The target is a DUF371 domain-containing protein from the Asgard group, possibly a single domain of it.

Target sequence: MFHCSFTARGHENILATHKTTLELTSEKTLTKRGNCIVGVASSLTLDQFDQKIKKIVKSENTRIILHMNIDSVCEVIEGRGSRGLTYTDQKSMVIRKSSFECDRTLMVNADKASVDLKRDFVQLAKDPRRVILCKIDFLIE

The binder is a nanobody, numbered sequentially along its chain rather than by an antibody scheme.

Starting sequence: EVQLVESGGGVVQPGGSLRLSCVASRITYRLYFMAWYRQTPGNQRDWLATILIDGLATYADSVKGRFTVSRDNAKNTVYLQMNSLRPEDTALYYCRDLVRDYWGQGTLVTVSS

The two are predicted to dock like this:
Amino acid sequence: MFHCSFTARGHENILATHKTTLELTSEKTLTKRGNCIVGVASSLTLDQFDQKIKKIVKSENTRIILHMNIDSVCEVIEGRGSRGLTYTDQKSMVIRKSSFECDRTLMVNADKASVDLKRDFVQLAKDPRRVILCKIDFLIE
Amino acid sequence: EVQLVESGGGVVQPGGSLRLSCVASRITYRLYFMAWYRQTPGNQRDWLATILIDGLATYADSVKGRFTVSRDNAKNTVYLQMNSLRPEDTALYYCRDLVRDYWGQGTLVTVSS
Repeated sequence: MFHCSFTARGHENILATHKTTLELTSEKTLTKRGNCIVGVASSLTLDQFDQKIKKIVKSENTRIILHMNIDSVCEVIEGRGSRGLTYTDQKSMVIRKSSFECDRTLMVNADKASVDLKRDFVQLAKDPRRVILCKIDFLIE
Repeated sequence: EVQLVESGGGVVQPGGSLRLSCVASRITYRLYFMAWYRQTPGNQRDWLATILIDGLATYADSVKGRFTVSRDNAKNTVYLQMNSLRPEDTALYYCRDLVRDYWGQGTLVTVSS
């Protein structure tokens, strides 16, 4: 098992309404057009992951589990690795319900997208003073 | 099933310090997010702090700077260090596993002169 922890921030323009994706971004700005984004100012980007993690995510047998917390509210999202995952993007970390792969993709075949988040989590995420505690687990089967 | 047990409560003078412990037993999984709450009679439980398994933490404004949450994962234990205690900190203090929504029974802290 491998893991990493990081933080993100809330933003007043977070909608979390996208049906198939969920995104954490290192950018500090967000307009309402970014309806998959659920956290800004992420302290970690895909390119910064350990080389061991970048290797293991290239397998569909790797489970990838994102935990997010704001105050007392938690979300857990699970998906899979895939051969085309590069972990090279410097801004975006995208969870996809589909199997689409690109440099921004953290996981594929996820069980939740941004629209599936609890609305009380999303409401807390609209406050830019809120810190989002994040943890990603990587489990090799 | 997980069992969470708080301890370390007691009577302390204003300005004093206490360290609370929350020990988890019968654990078959990792405790990713643990939180501390407190409750005064007739009121709902107030969130105080959350700590991630790696030690990153957030705090409610009312306790920031005075309270510190920490953990020892080898012992499945979470701590709350409470400094500069005030009479309004008098409450029943609970720990909670936020992911699976388990609560401890609470430990009483009384701050009085």

The target's site is mostly strand, including S5, F6, H67, N69, C74, L133, K135 and D137, with D71 and S72 in a loop. All structures and binding outcomes here are computed, with no measured affinities behind them. Each design makes one substitution in the incumbent, the best design so far.

## Design 1: L56S

Problem: The binder's L56, in CDR2, rests against target S5 and F6. What does a small, polar serine do here?

Solution: Predicted affinity decreases sharply. The complex cannot be modelled reliably, so the new contacts are unknown, but losing nonpolar contact with F6 is a plausible cause.

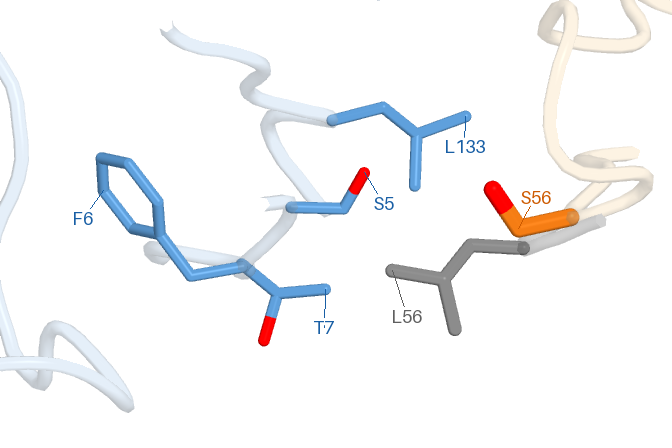
L56S near target S5, F6 and L133, with the old side chain gray, the new one orange and target residues blue. Here and below, any dashes link polar atoms that lie close in one sampled model; the text counts only contacts that most of the models share.

## Design 2: L98N

Problem: In CDR3, L98 lies against target S72 and C74. How does a similarly sized amide compare?

Solution: L98N is predicted to bind more tightly and becomes the incumbent. N98 still touches S72 and hydrogen-bonds to target N69 and the D71 backbone, while binder R96 gains a bond to the S72 backbone. Satisfying these polar groups probably outweighs the lost nonpolar contact.

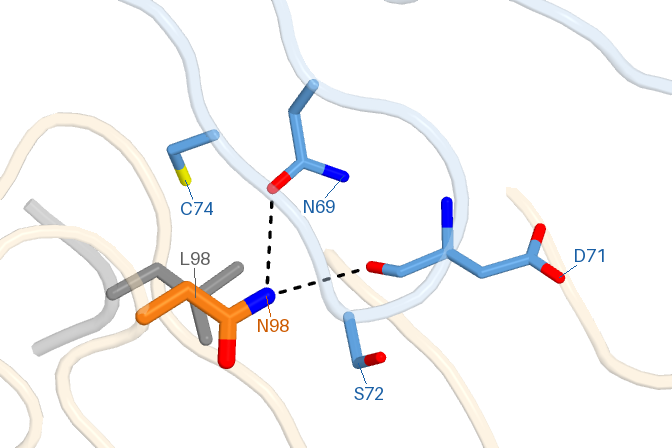
L98N beside target N69, D71, S72 and C74.

## Design 3: D54N

Problem: D54, in CDR2, hydrogen-bonds to target S5 and forms a salt bridge with K135. What follows from removing its charge?

Solution: D54N is predicted to diminish binding. N54 touches S5 but makes neither bond. Binder R30 gains a salt bridge to target D137, which apparently does not compensate.

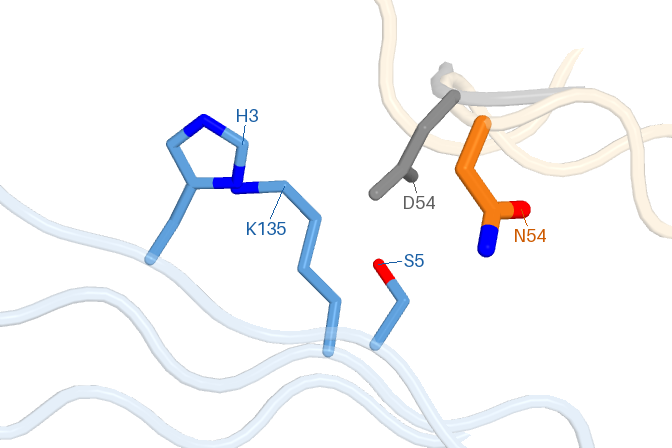
D54N with target H3, S5 and K135.

## Design 4: L56W

Problem: The incumbent's L56 contacts target F6. How does a large aromatic side chain fare there?

Solution: It ranks lower. W56 touches both F6 and T7, so the contacts do not explain the drop; the rigid ring may fit less comfortably than leucine.

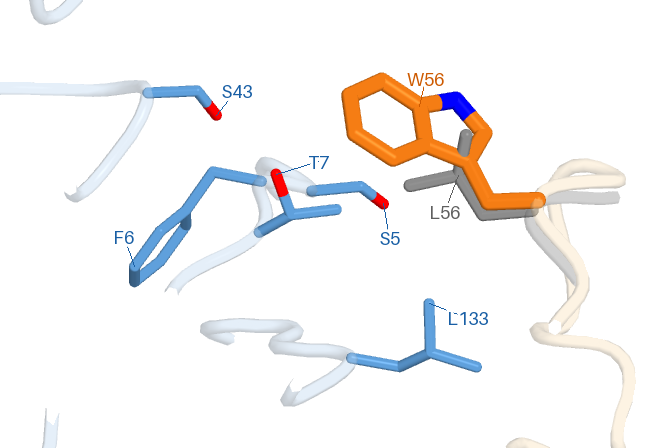
L56W near target S5, F6, T7 and L133.

## Design 5: L52F

Problem: L52, also in CDR2, leans on target K135. What happens with phenylalanine?

Solution: This design is predicted to bind far more weakly. F52 leaves K135 for L133 and C134, and binder F33 loses touch with target M68 and L133. The larger ring probably disturbs its neighbor's seating.

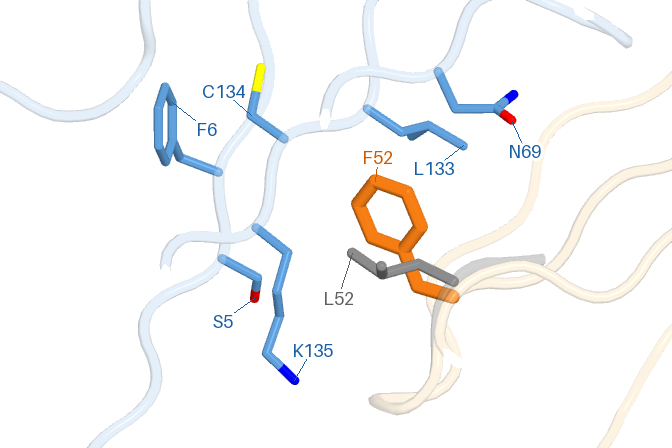
L52F among target L133, C134 and K135.

## Design 6: F33Y

Problem: F33, in CDR1, sits against target H67, M68, N69, C74 and L133. What does adding a hydroxyl do?

Solution: Predicted affinity is about the same, and F33 stays. Y33 preserves those contacts and hydrogen-bonds to the backbones of H67 and L133. The new bonds may only repay the cost of stripping water from the hydroxyl.

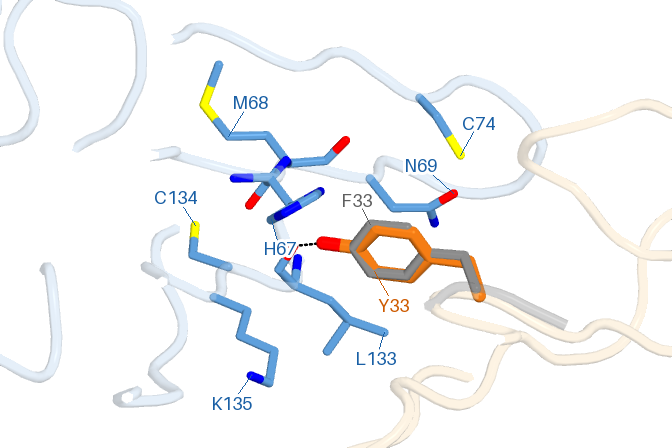
F33Y with target H67, M68, N69, C74 and L133.

## Design 7: Y32S

Problem: Y32, in CDR1, touches target H67, K135 and D137, hydrogen-bonding to the last. How does the much smaller serine compare?

Solution: The two rank about level, so the incumbent stands. S32 trades those contacts for a hydrogen bond to K135, and binder I53 loses contact with that lysine. The ring seems dispensable.

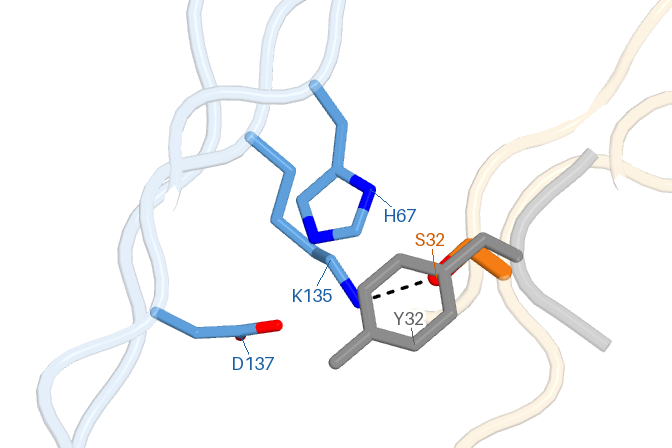
Y32S beside target H67, K135 and D137.

## Design 8: Y32K

Problem: The same tyrosine meets both the positive K135 and the negative D137 of the target. What does lysine do in its place?

Solution: Y32K is computed to be strongly unfavorable. No dependable complex emerges, though repulsion from target K135, already close to binder R30, is a reasonable guess.

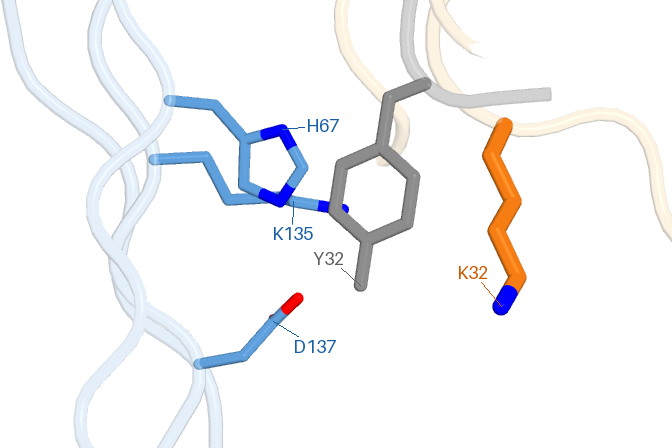
Y32K near target H67, K135 and D137.

## Design 9: F33R

Problem: F33 covers the target patch around H67, M68, C74 and L133. How does a long, charged arginine fare?

Solution: It ranks much lower, and its placement is uncertain. Since both aromatic residues are accommodated, this largely uncharged patch probably suits a ring better than a charge.

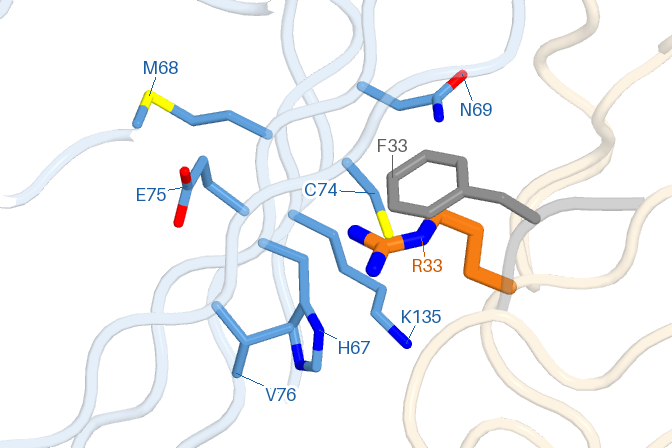
F33R near target H67, M68, N69 and C74.

## Design 10: V99T

Problem: V99, in CDR3, only grazes target C74. What comes of swapping one methyl for a hydroxyl?

Solution: Predicted affinity increases, and V99T joins L98N in the incumbent. T99 also just grazes C74, so the contacts offer no explanation. A polar group may suit a position this peripheral.

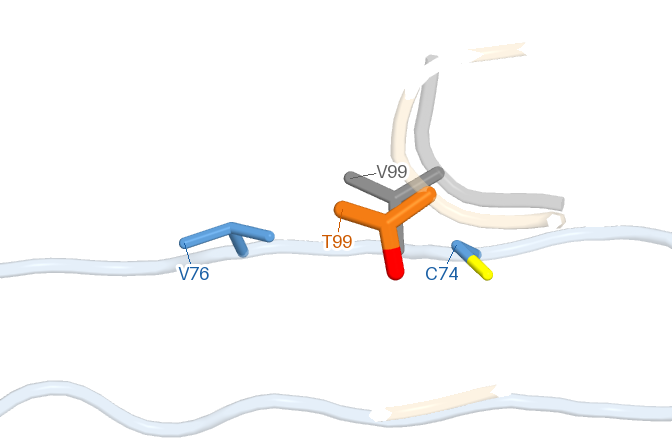
V99T beside target C74 and V76.

## Design 11: D54N

Problem: With T99 in place, D54 still hydrogen-bonds to target S5 and pairs with K135. How does asparagine do in this setting?

Solution: Once more it is predicted to bind more weakly. This time N54 keeps the S5 bond, though binder L56 slips off target F6. The missing K135 salt bridge is common to both attempts and is the likeliest cause.

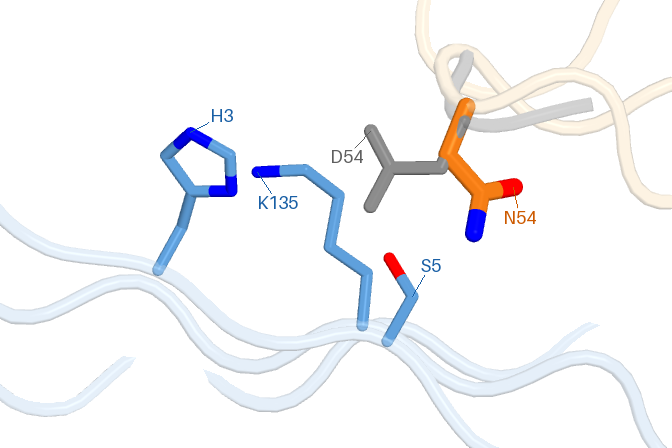
D54N with target H3, S5 and K135.

## Design 12: T58N

Problem: T58, in CDR2, touches the target's V131 and L133. What does asparagine change?

Solution: The ranking hardly moves, and T58 is retained. N58 keeps V131 but not L133, suggesting that the latter contact contributes little from this position.

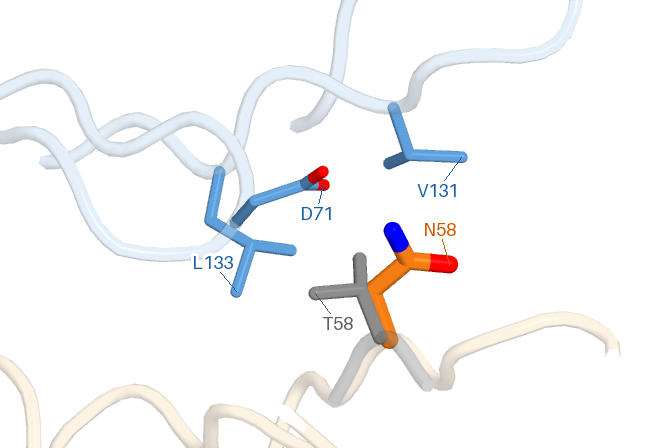
T58N near target D71, V131 and L133.

## Design 13: N98L

Problem: N98 hydrogen-bonds to target N69 and the D71 backbone. What happens if leucine returns, now beside T99?

Solution: Predicted affinity decreases steeply. L98 settles against S72 and C74 again without either bond, and binder Y37, T50 and D54 each lose a contact. The amide may help seat the wider interface.

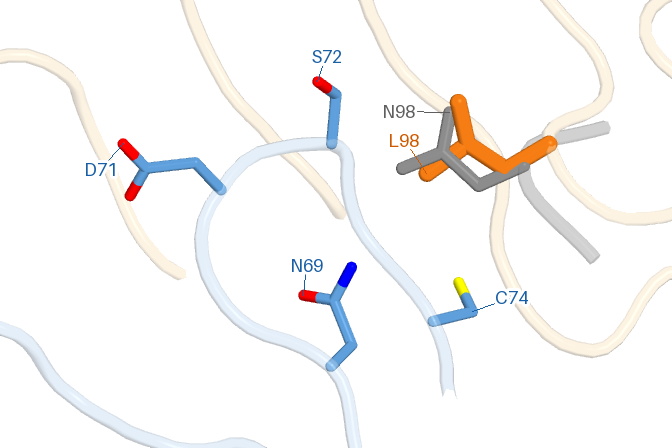
N98L beside target N69, D71, S72 and C74.

## Design 14: N98A

Problem: How does a small alanine compare with N98, which reaches target N69 and D71?

Solution: N98A is predicted to diminish binding greatly. A98 merely brushes C74, and salt bridges from binder D54 to target K135 and binder D61 to target R129 disappear. This points to the missing hydrogen bonds, rather than bulk, as leucine's weakness too.

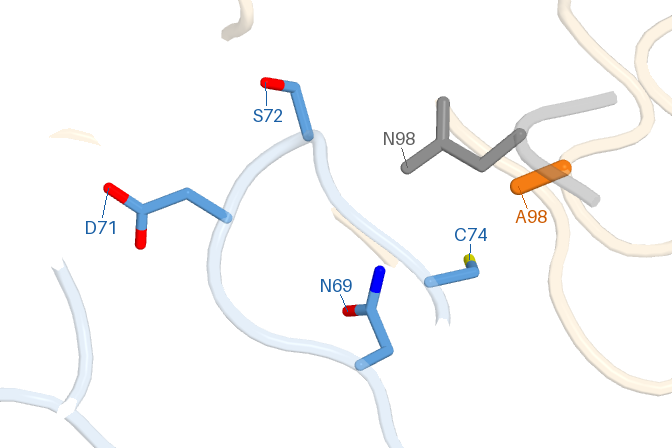
N98A near target N69, D71, S72 and C74.

## Design 15: N98D

Problem: Aspartate has asparagine's shape but a negative charge. What does it do in place of N98, facing target N69 and D71?

Solution: The substitution is computed to be highly unfavorable, with no trustworthy model of the complex. Aspartate cannot donate a hydrogen bond as the amide can, and it may be repelled by D71.

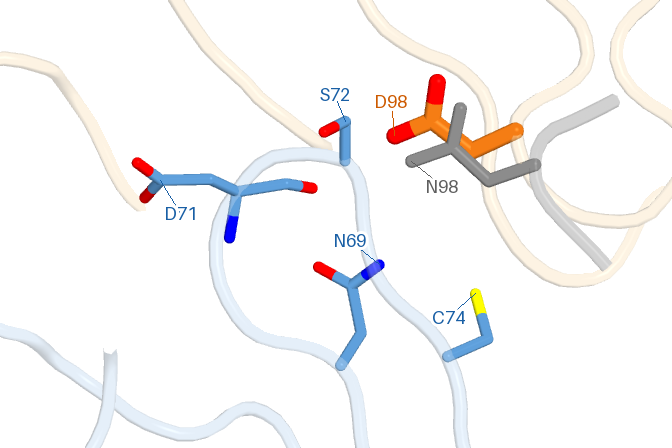
N98D near target N69, D71, S72 and C74.

## Design 16: L56A

Problem: L56 still lies against target F6. What does trimming it to alanine do?

Solution: The design ranks lower. A56 loses F6 and only skims L133, while binder D54 loses its K135 salt bridge. With serine and tryptophan also behind, a medium-sized nonpolar side chain seems to fit best.

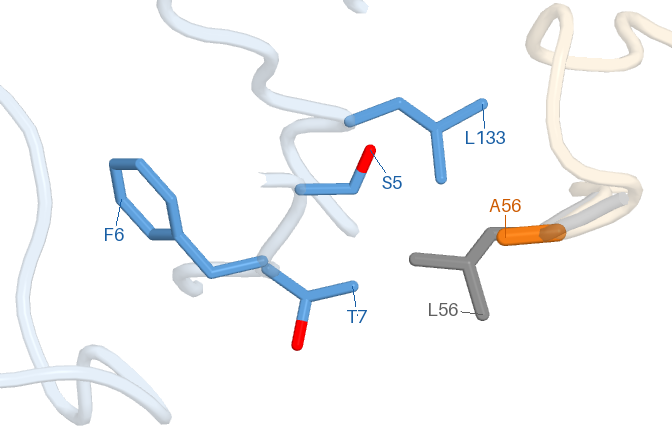
L56A near target S5, F6 and L133.

## Design 17: Y32V

Problem: Y32 still contacts target H67 and K135 and hydrogen-bonds to D137. How does a compact, nonpolar valine compare?

Solution: Y32V is predicted to boost binding and enters the incumbent. V32 touches only H67, and binder R30 gains a salt bridge to D137. Valine may free D137 for arginine while keeping the H67 contact that serine lacks.

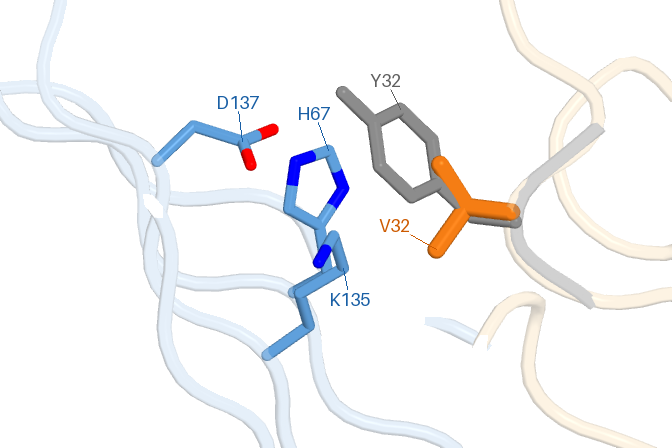
Y32V beside target H67, K135 and D137.

## What the predictions favor

The best design carries Y32V, L98N and V99T. It ranks far above the starting nanobody, and its interface is modelled with confidence.

Final sequence: EVQLVESGGGVVQPGGSLRLSCVASRITYRLVFMAWYRQTPGNQRDWLATILIDGLATYADSVKGRFTVSRDNAKNTVYLQMNSLRPEDTALYYCRDNTRDYWGQGTLVTVSS

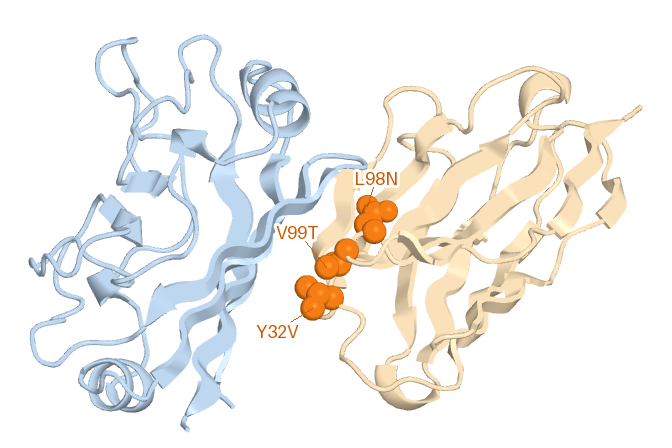
The whole final complex, with the target pale blue, the binder pale orange and side chains that differ from the start as orange spheres.

The predictions favor an aromatic ring at binder position 33, over target H67, M68 and L133, and a neutral amide at 98 to hydrogen-bond with N69 and the D71 backbone. Binder W47, T50 and R96 also bond to that target loop's backbone, though they are never varied. In CDR2, the preference is for aspartate at 54, paired with target K135, and leucines at 52 and 56, against K135 and F6. Valine does best at 32, threonine outranks valine at 99, and position 58 accepts threonine or asparagine.

The predictions argue against lysine at 32, arginine at 33, a negative or nonpolar residue at 98, loss of charge at 54, bulky rings at 52 or 56, and small side chains at 56.